Biochemist: The target is a YciI family protein from Mucilaginibacter: MQYIVTGYDFTDEGAVQRRLNVRPHHLDFARATKAAGNLISAAAILNEEGNAVGSVMFLQFETEEELNAWKSAEPYVTQGVWETVDVKPARVADL

The starting binder is a nanobody: EVQLVESGGGLVQAGGSLRLSCVASGINLGEYAVAWYRQPPGNERDWVATIIGGLLLYADSVKGRFTVSRDNAKNTLYLQMNSLEPEDTATYYCWDWESLIWGQGTLVTVSS

The two are predicted to dock like this:
Amino acid sequence: MQYIVTGYDFTDEGAVQRRLNVRPHHLDFARATKAAGNLISAAAILNEEGNAVGSVMFLQFETEEELNAWKSAEPYVTQGVWETVDVKPARVADL
Amino acid sequence: EVQLVESGGGLVQAGGSLRLSCVASGINLGEYAVAWYRQPPGNERDWVATIIGGLLLYADSVKGRFTVSRDNAKNTLYLQMNSLEPEDTATYYCWDWESLIWGQGTLVTVSS
């Protein structure tokens, strides 16, 4: 089953620096997820100034329970970068 | 004080097996992502395997040969390594994604 996971960053004064500090761990987690075959694609969501304000990730897992386990361990979740996380079931086009 | 201590490394012939352990102190290894990484001589650390609750993830290069497991009562992460190849030679590190702490590493040398 494929999913679109969208994380929306906090907007407090420290949020930008927190994303920068955690980003190396987020990327390493994403690289491991990709190497395992569970990450299809990812992007930062930018505002009009070109600054990251969120993230979108296209993921695949056998079950929603596996996705939820993965999500609970994501460094942007555990270290307070994403304020809210939206999950949508998806069918990623094979182009 | 938070510490992760790996053990079980050593010299083994190709085709052999080793079991690595990573014991945590000062924290619970937790119910979150706990992982093995390895650093071959002169190279960067590579991801090997992760356990997140009941979810098990493996790098393609080790699938079918390595098994990660956890004993929460002993606060210990294990890596069972079978059918070892010379390319598996590396220092093996455990990593806790919650506390963001590395272990000290244990050297595995696989001879042909």
């Amino acid at each position: 089953m494929q999913y679109i996971v969208t994380g929306y960053d906090f907007t407090d004064e420290g949020a930008v620096q927190r994303r920068l500090n955690v980003r190396p761990h987020h990327l390493d987690f994403a690289r491991a997820t990709k190497a395992a075959g569970n990450l299809i694609s990812a992007a930062a969501i930018l505002n009009e100034e070109g600054n990251a304000v969120g993230s979108v990730m296209f993921l695949q897992f056998e079950t929603e329970e596996e996705l939820n386990a993965w999500k609970s361990a994501e460094p942007y979740v555990t270290q307070g970068v994403w304020e809210t996380v939206d999950v949508k079931p998806a069918r990623v086009a094979d182009l | 004080e938070v510490q992760l201590v790996e053990s079980g490394g050593g010299l083994v012939q190709a085709g052999g097996s080793l079991r690595l352990s990573c014991v945590a102190s000062g924290i619970n290894l937790g119910e979150y992502a706990v992982a093995w990484y390895r650093q071959p001589p002169g190279n960067e650390r590579d991801w090997v395997a992760t356990i997140i609750g009941g979810l098990l993830l493996y790098a393609d290069s080790v699938k079918g040969r390595f098994t990660v497991s956890r004993d929460n009562a002993k606060n210990t992460l294990y890596l069972q390594m079978n059918s070892l190849e010379p390319e598996d030679t590396a220092t093996y590190y455990c990593w806790d994604w919650e506390s963001l702490i590395w272990g000290q590493g244990t050297l595995v040398t696989v001879s042909s």

How does it sit?

Structural biologist: All structures and binding effects here are computed, not measured. Numbering is sequential along each chain. The nanobody lies against a mostly helical surface. Its CDR2 loop contributes Ile52, Leu55 and Leu57, its CDR3 loop contributes Trp95, Trp97, Glu98 and Leu100, and its framework Trp47 covers target Ala32, Ala35 and Ala36. Each trial modifies the best design so far, the template.

Biochemist: Binder Tyr58 grazes target Ala35 and Ala36. Is the Y58D variant a weaker or stronger partner?

Structural biologist: Weaker, the prediction suggests. Aspartate grazes the same alanines, so the contacts don't explain the loss.

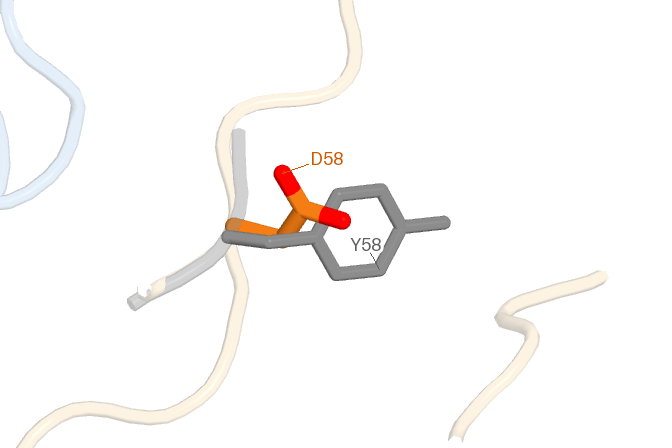
Y58D, with the old side chain gray and the new orange; target residues, blue in close-ups, are too distant to appear. Each close-up shows one of several predicted models, with close polar atoms joined by dashes; the text counts only contacts that most of the models share.

Biochemist: Binder Trp97 rests on target Asp28, Phe29 and Pro75. How would you describe the impact of W97R?

Structural biologist: Negative, as modelled. The nanobody sits differently, with arginine against target Gly37 and Gln60 and forming a salt bridge to Glu62. A charged chain probably replaces the broad ring poorly at the original site.

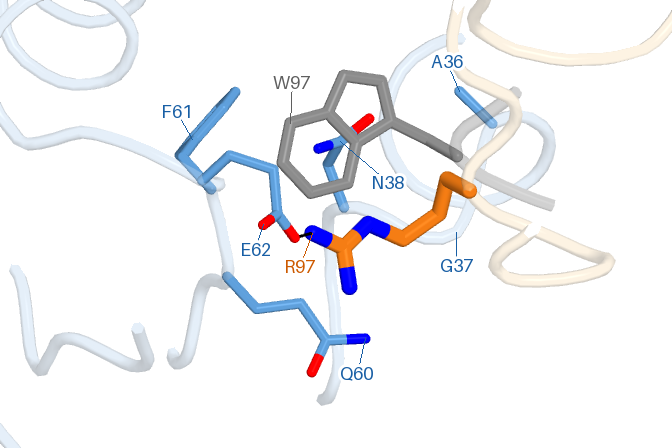
W97R near target Gly37, Gln60 and Glu62, with the old binder laid onto the new pose.

Biochemist: Suppose W97M replaced that same ring. What would happen to binding?

Structural biologist: It is predicted to weaken greatly, and no reliable placement emerges. Hydrophobicity alone seems insufficient here.

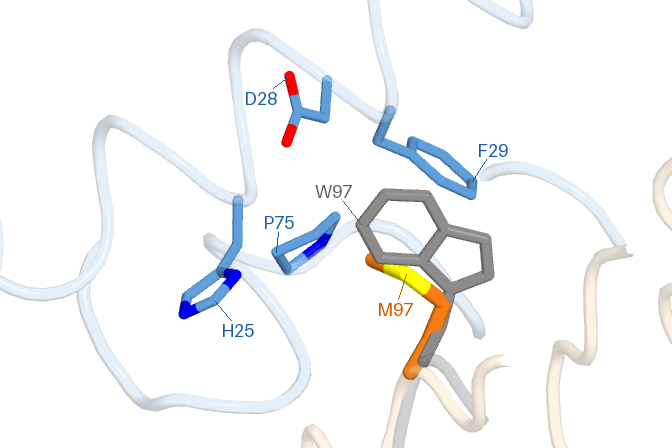
W97M overlaid on the earlier pose, near target His25, Asp28, Phe29 and Pro75.

Biochemist: Binder Ala33 brushes target Ala73, while binder Leu55 nestles against target Phe61, Glu66 and Trp70. Does A33M/L55N make association less stable?

Structural biologist: Yes, far less stable in the prediction, with no convincing arrangement. Polar asparagine may suit those aromatic rings poorly, but either change could be responsible.

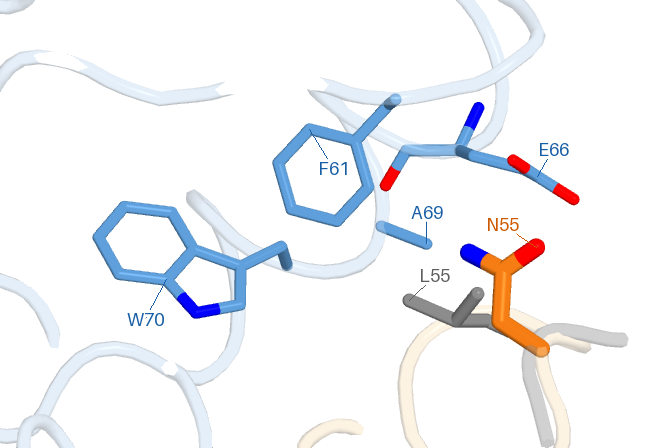
L55N overlaid on the earlier pose, near target Phe61, Glu66 and Trp70.

Biochemist: Y32F/L55H/E98R/L100P also replaces Leu55. Binder Tyr32 has no steady contact, Glu98 makes a backbone hydrogen bond to target Gln79, and Leu100 touches target His25. Is this enhancing, neutral or detrimental?

Structural biologist: Severely detrimental to predicted affinity. The complex is too uncertain to read. Histidine adds polarity and proline restricts the backbone, but no single culprit can be named.

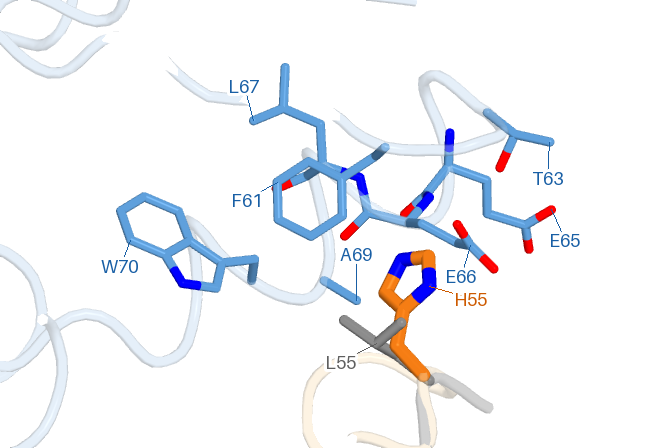
L55H overlaid on the earlier pose, near target Phe61, Glu66 and Trp70.

Biochemist: Y32L/A33G/L57S/E98F revisits three of those positions and replaces binder Leu57, which leans on target Ala36. True or false: it would outperform the template.

Structural biologist: False, it is expected to underperform badly. Ser57 only skims target Ala36 and Asn38, while Phe98 keeps the backbone bond and adds target Thr78. Contacts at 32 and 33 are unchanged. Lost packing at 57 is one possible cause.

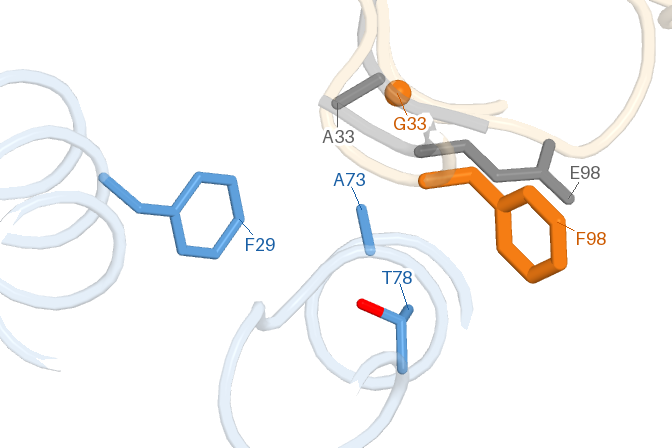
E98F and A33G, with target Phe29, Ala73 and Thr78.

Biochemist: L55V/L57A/Y58K/L100F replaces the three contacting leucines and the peripheral tyrosine. Is that a weaker or stronger partner?

Structural biologist: Much weaker, by prediction, and without a dependable pose. Shortening both CDR2 leucines may remove important packing, though the effects can't be separated.

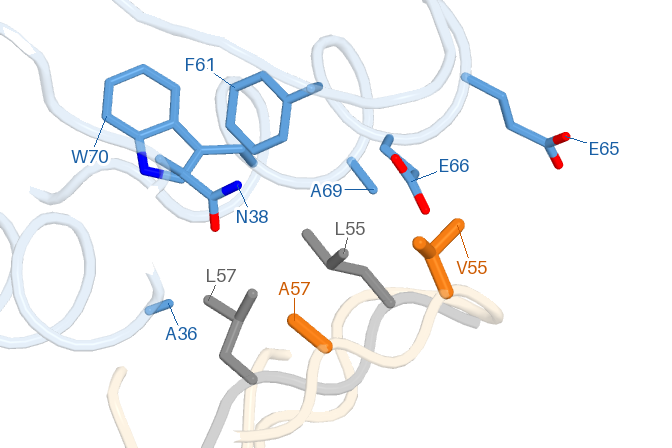
L55V and L57A, with target Ala36, Phe61, Glu66 and Trp70.

Biochemist: What is the impact of L57I alone, at the contact with target Ala36?

Structural biologist: Strongly negative for computed binding. The placement becomes uncertain. Isoleucine has leucine's size but branches nearer the backbone, which may fit poorly here.

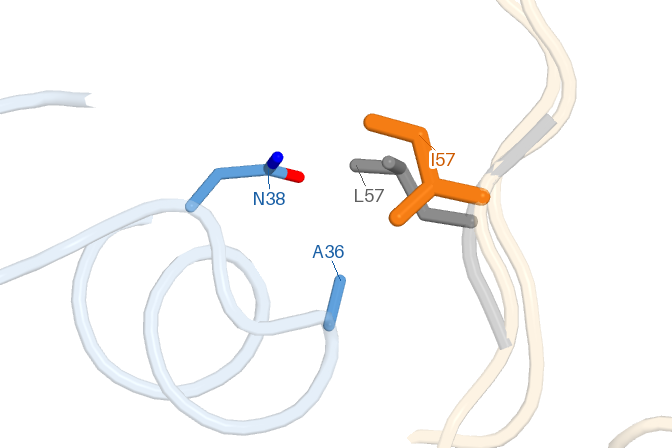
L57I, with target Ala36 and Asn38.

Biochemist: Binder Gly54 has no lasting target contact. Suppose G54V were introduced?

Structural biologist: Binding is predicted to improve, so G54V enters the template. Valine reaches target Glu65 and Glu66, probably using the nonpolar stems that glutamates offer beneath their charged tips.

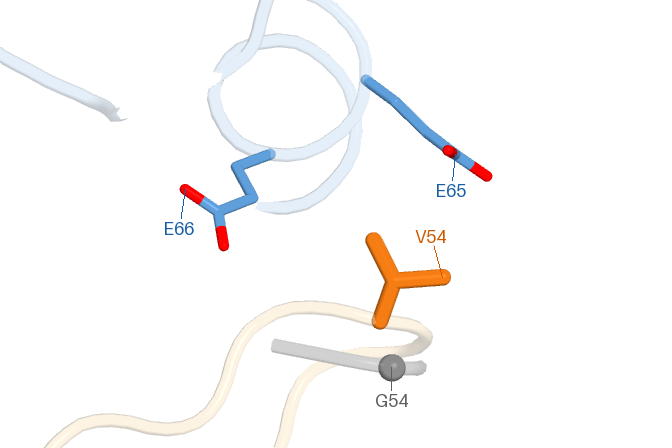
G54V, with target Glu65 and Glu66.

Biochemist: Does Y58W, where the binder grazes target Ala35 and Ala36, make association less stable?

Structural biologist: No, modelled stability is about the same, and the template keeps tyrosine. The larger ring still only brushes those alanines, apparently adding little, while binder Trp97 loses target Pro75.

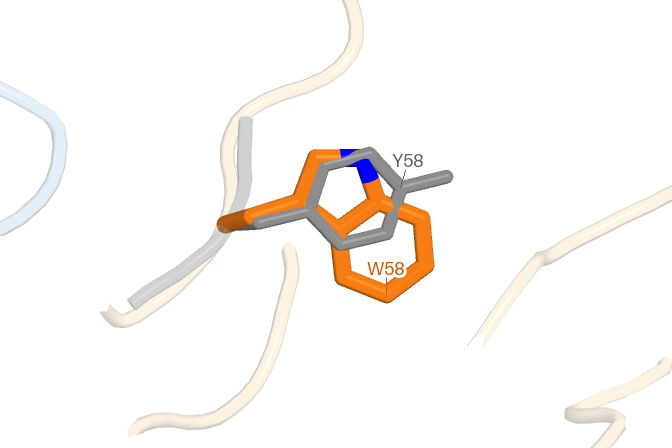
Y58W, with no target residue close enough to draw.

Biochemist: How would you classify W97Y, replacing the ring on target Asp28, Phe29 and Pro75?

Structural biologist: Detrimental to predicted affinity. Tyrosine retains only Phe29, although binder Leu100 gains target Gln79. Taken with arginine and methionine, this suggests the site needs tryptophan's breadth.

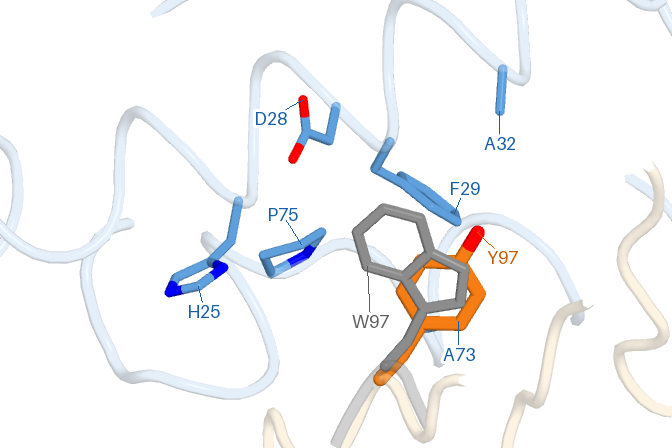
W97Y, with target Asp28, Phe29 and Pro75.

Biochemist: Binder Ile52 fits against target Phe29, Ala69 and Ala73. True or false: I52Y would outperform the template.

Structural biologist: False, its computed binding falls far short. Tyrosine trades target Phe29 for Ser72. Binder Leu55 loses target Glu66, though Leu100 gains target Gln79. The ring may be too bulky for CDR2 to seat properly.

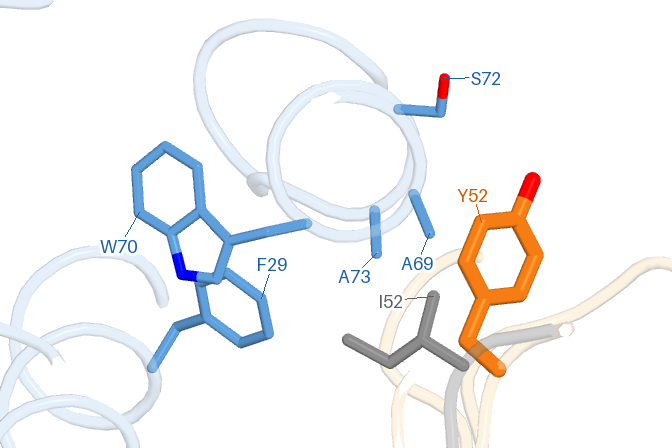
I52Y, with target Phe29, Ala69, Ser72 and Ala73.

Biochemist: I52F/L57I alters that same isoleucine and the leucine on target Ala36. Weaker or stronger?

Structural biologist: Far weaker, as predicted, with no trustworthy pose. L57I was very damaging alone, so this says little about phenylalanine.

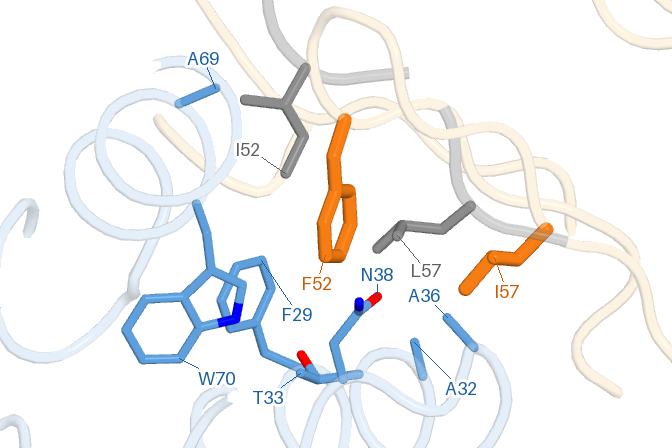
I52F and L57I, with target Phe29, Ala36, Ala69 and Trp70.

Biochemist: Binder Glu98 has its backbone bond to target Gln79. How would you describe the impact of E98L?

Structural biologist: Positive, in the prediction, and it joins the template. Leucine preserves the bond and adds packing against target Thr78, plausibly the source of the gain. Phenylalanine made the same contacts earlier, where accompanying changes may have masked a benefit.

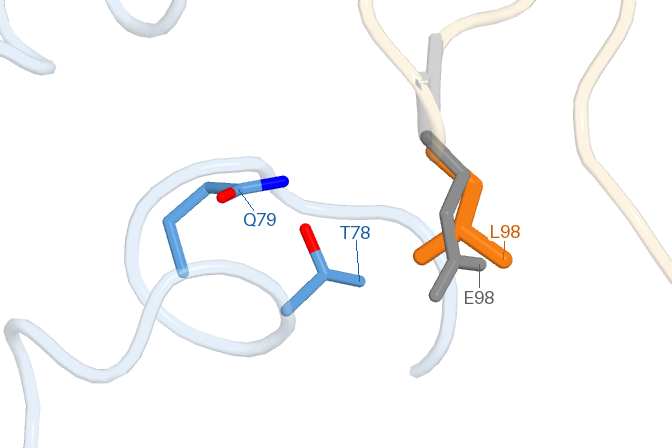
E98L, with target Thr78 and Gln79.

Biochemist: Neither Val34 nor Ser99 of the binder steadily touches the target. What would happen with V34L/S99N?

Structural biologist: Binding is expected to improve, and both are carried forward. Neither new residue makes steady contact, but binder Leu98 gains target Ala73 and Leu100 gains target Gln79. One or both changes may subtly reposition CDR3.

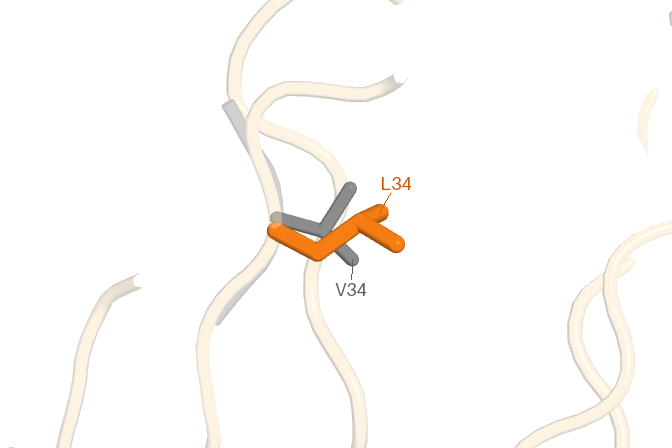
V34L, with no target residue close enough to draw.

Biochemist: Binder Trp95 lies against target His25, and Tyr58 still skims target Ala35 and Ala36. Does Y58N/W95F make association less stable?

Structural biologist: Yes, predicted stability drops, so the template stands. Phe95 has no steady contact, and Asn58 brushes only target Ala36. Losing His25 may matter, but neither change is isolated.

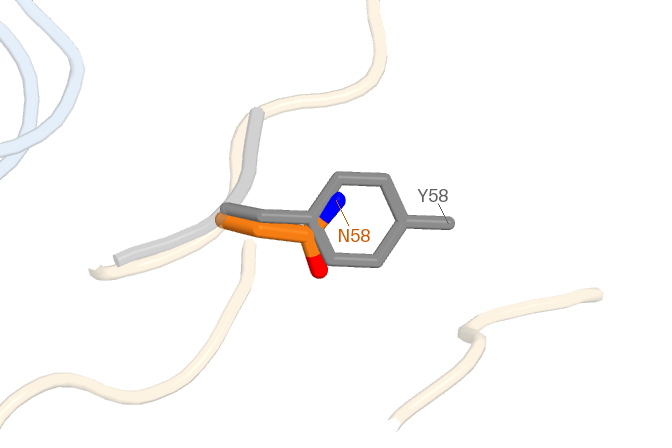
Y58N, with no target residue close enough to draw.

Biochemist: Binder Leu29 and Tyr32 lack steady contacts, Leu57 meets target Ala36, and Leu100 meets target His25 and Gln79. Is L29V/Y32A/L57M/L100F enhancing, neutral or detrimental?

Structural biologist: Enhancing, as computed, and all four are kept. Binder Val29 and Ala32 still lack steady contacts, Met57 retains target Ala36, and Phe100 adds target Pro75 to leucine's partners. Binder Trp97 gains target Ala32, while Leu98 loses its backbone bond. The wider reach at 100 may help, but it can't take sole credit, and L100F also appeared in an earlier losing combination.

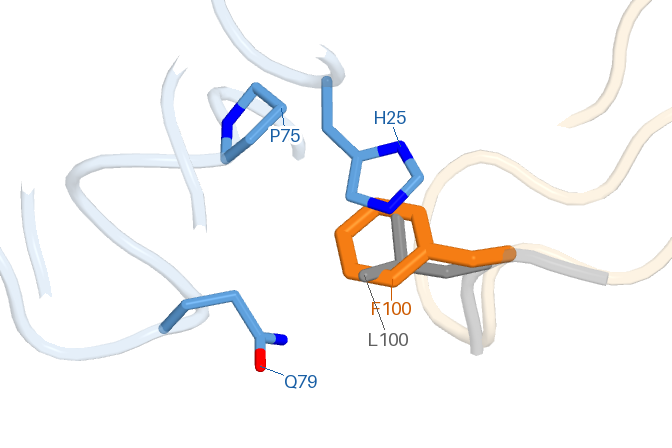
L100F, with target His25, Pro75 and Gln79.

Biochemist: Which design is best overall?

Structural biologist: The one carrying L29V/Y32A/V34L/G54V/L57M/E98L/S99N/L100F, predicted to bind far better than the start, with a confidently modelled interface: EVQLVESGGGLVQAGGSLRLSCVASGINVGEAALAWYRQPPGNERDWVATIIGVLLMYADSVKGRFTVSRDNAKNTLYLQMNSLEPEDTATYYCWDWLNFIWGQGTLVTVSS

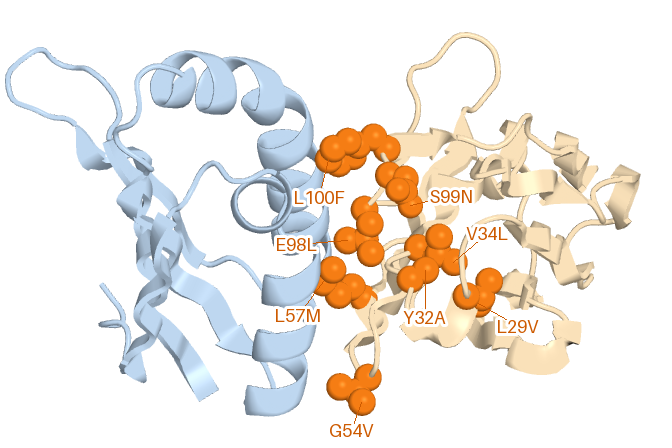
The final complex, with the target pale blue, the binder pale orange and side chains that differ from the start as orange spheres.

Biochemist: What does this target want from a binder?

Structural biologist: The predictions favor well-fitted hydrophobic side chains along its helices. In CDR2, that means Ile52 against target Phe29, Ala69 and Ala73, Val54 against target Glu65 and Glu66, and Leu55 against target Phe61, Glu66 and Trp70. Leucine or methionine at 57 covers target Ala36. From the framework, Trp47 spans the target's alanine patch and Lys63 hydrogen-bonds to the backbone of target Ala36.

In CDR3, they favor the broad Trp97 on target Asp28, Phe29 and Ala32, the nonpolar Leu98 on target Ala73 and, with its accompanying changes, Phe100 on target His25, Pro75 and Gln79.

They argue against replacing Trp97, and against tyrosine at 52, isoleucine at 57 or aspartate at 58. Polar or shorter residues at 55 and small ones at 57 also look risky, though that evidence comes only from combinations. Shape appears to matter as much as hydrophobicity.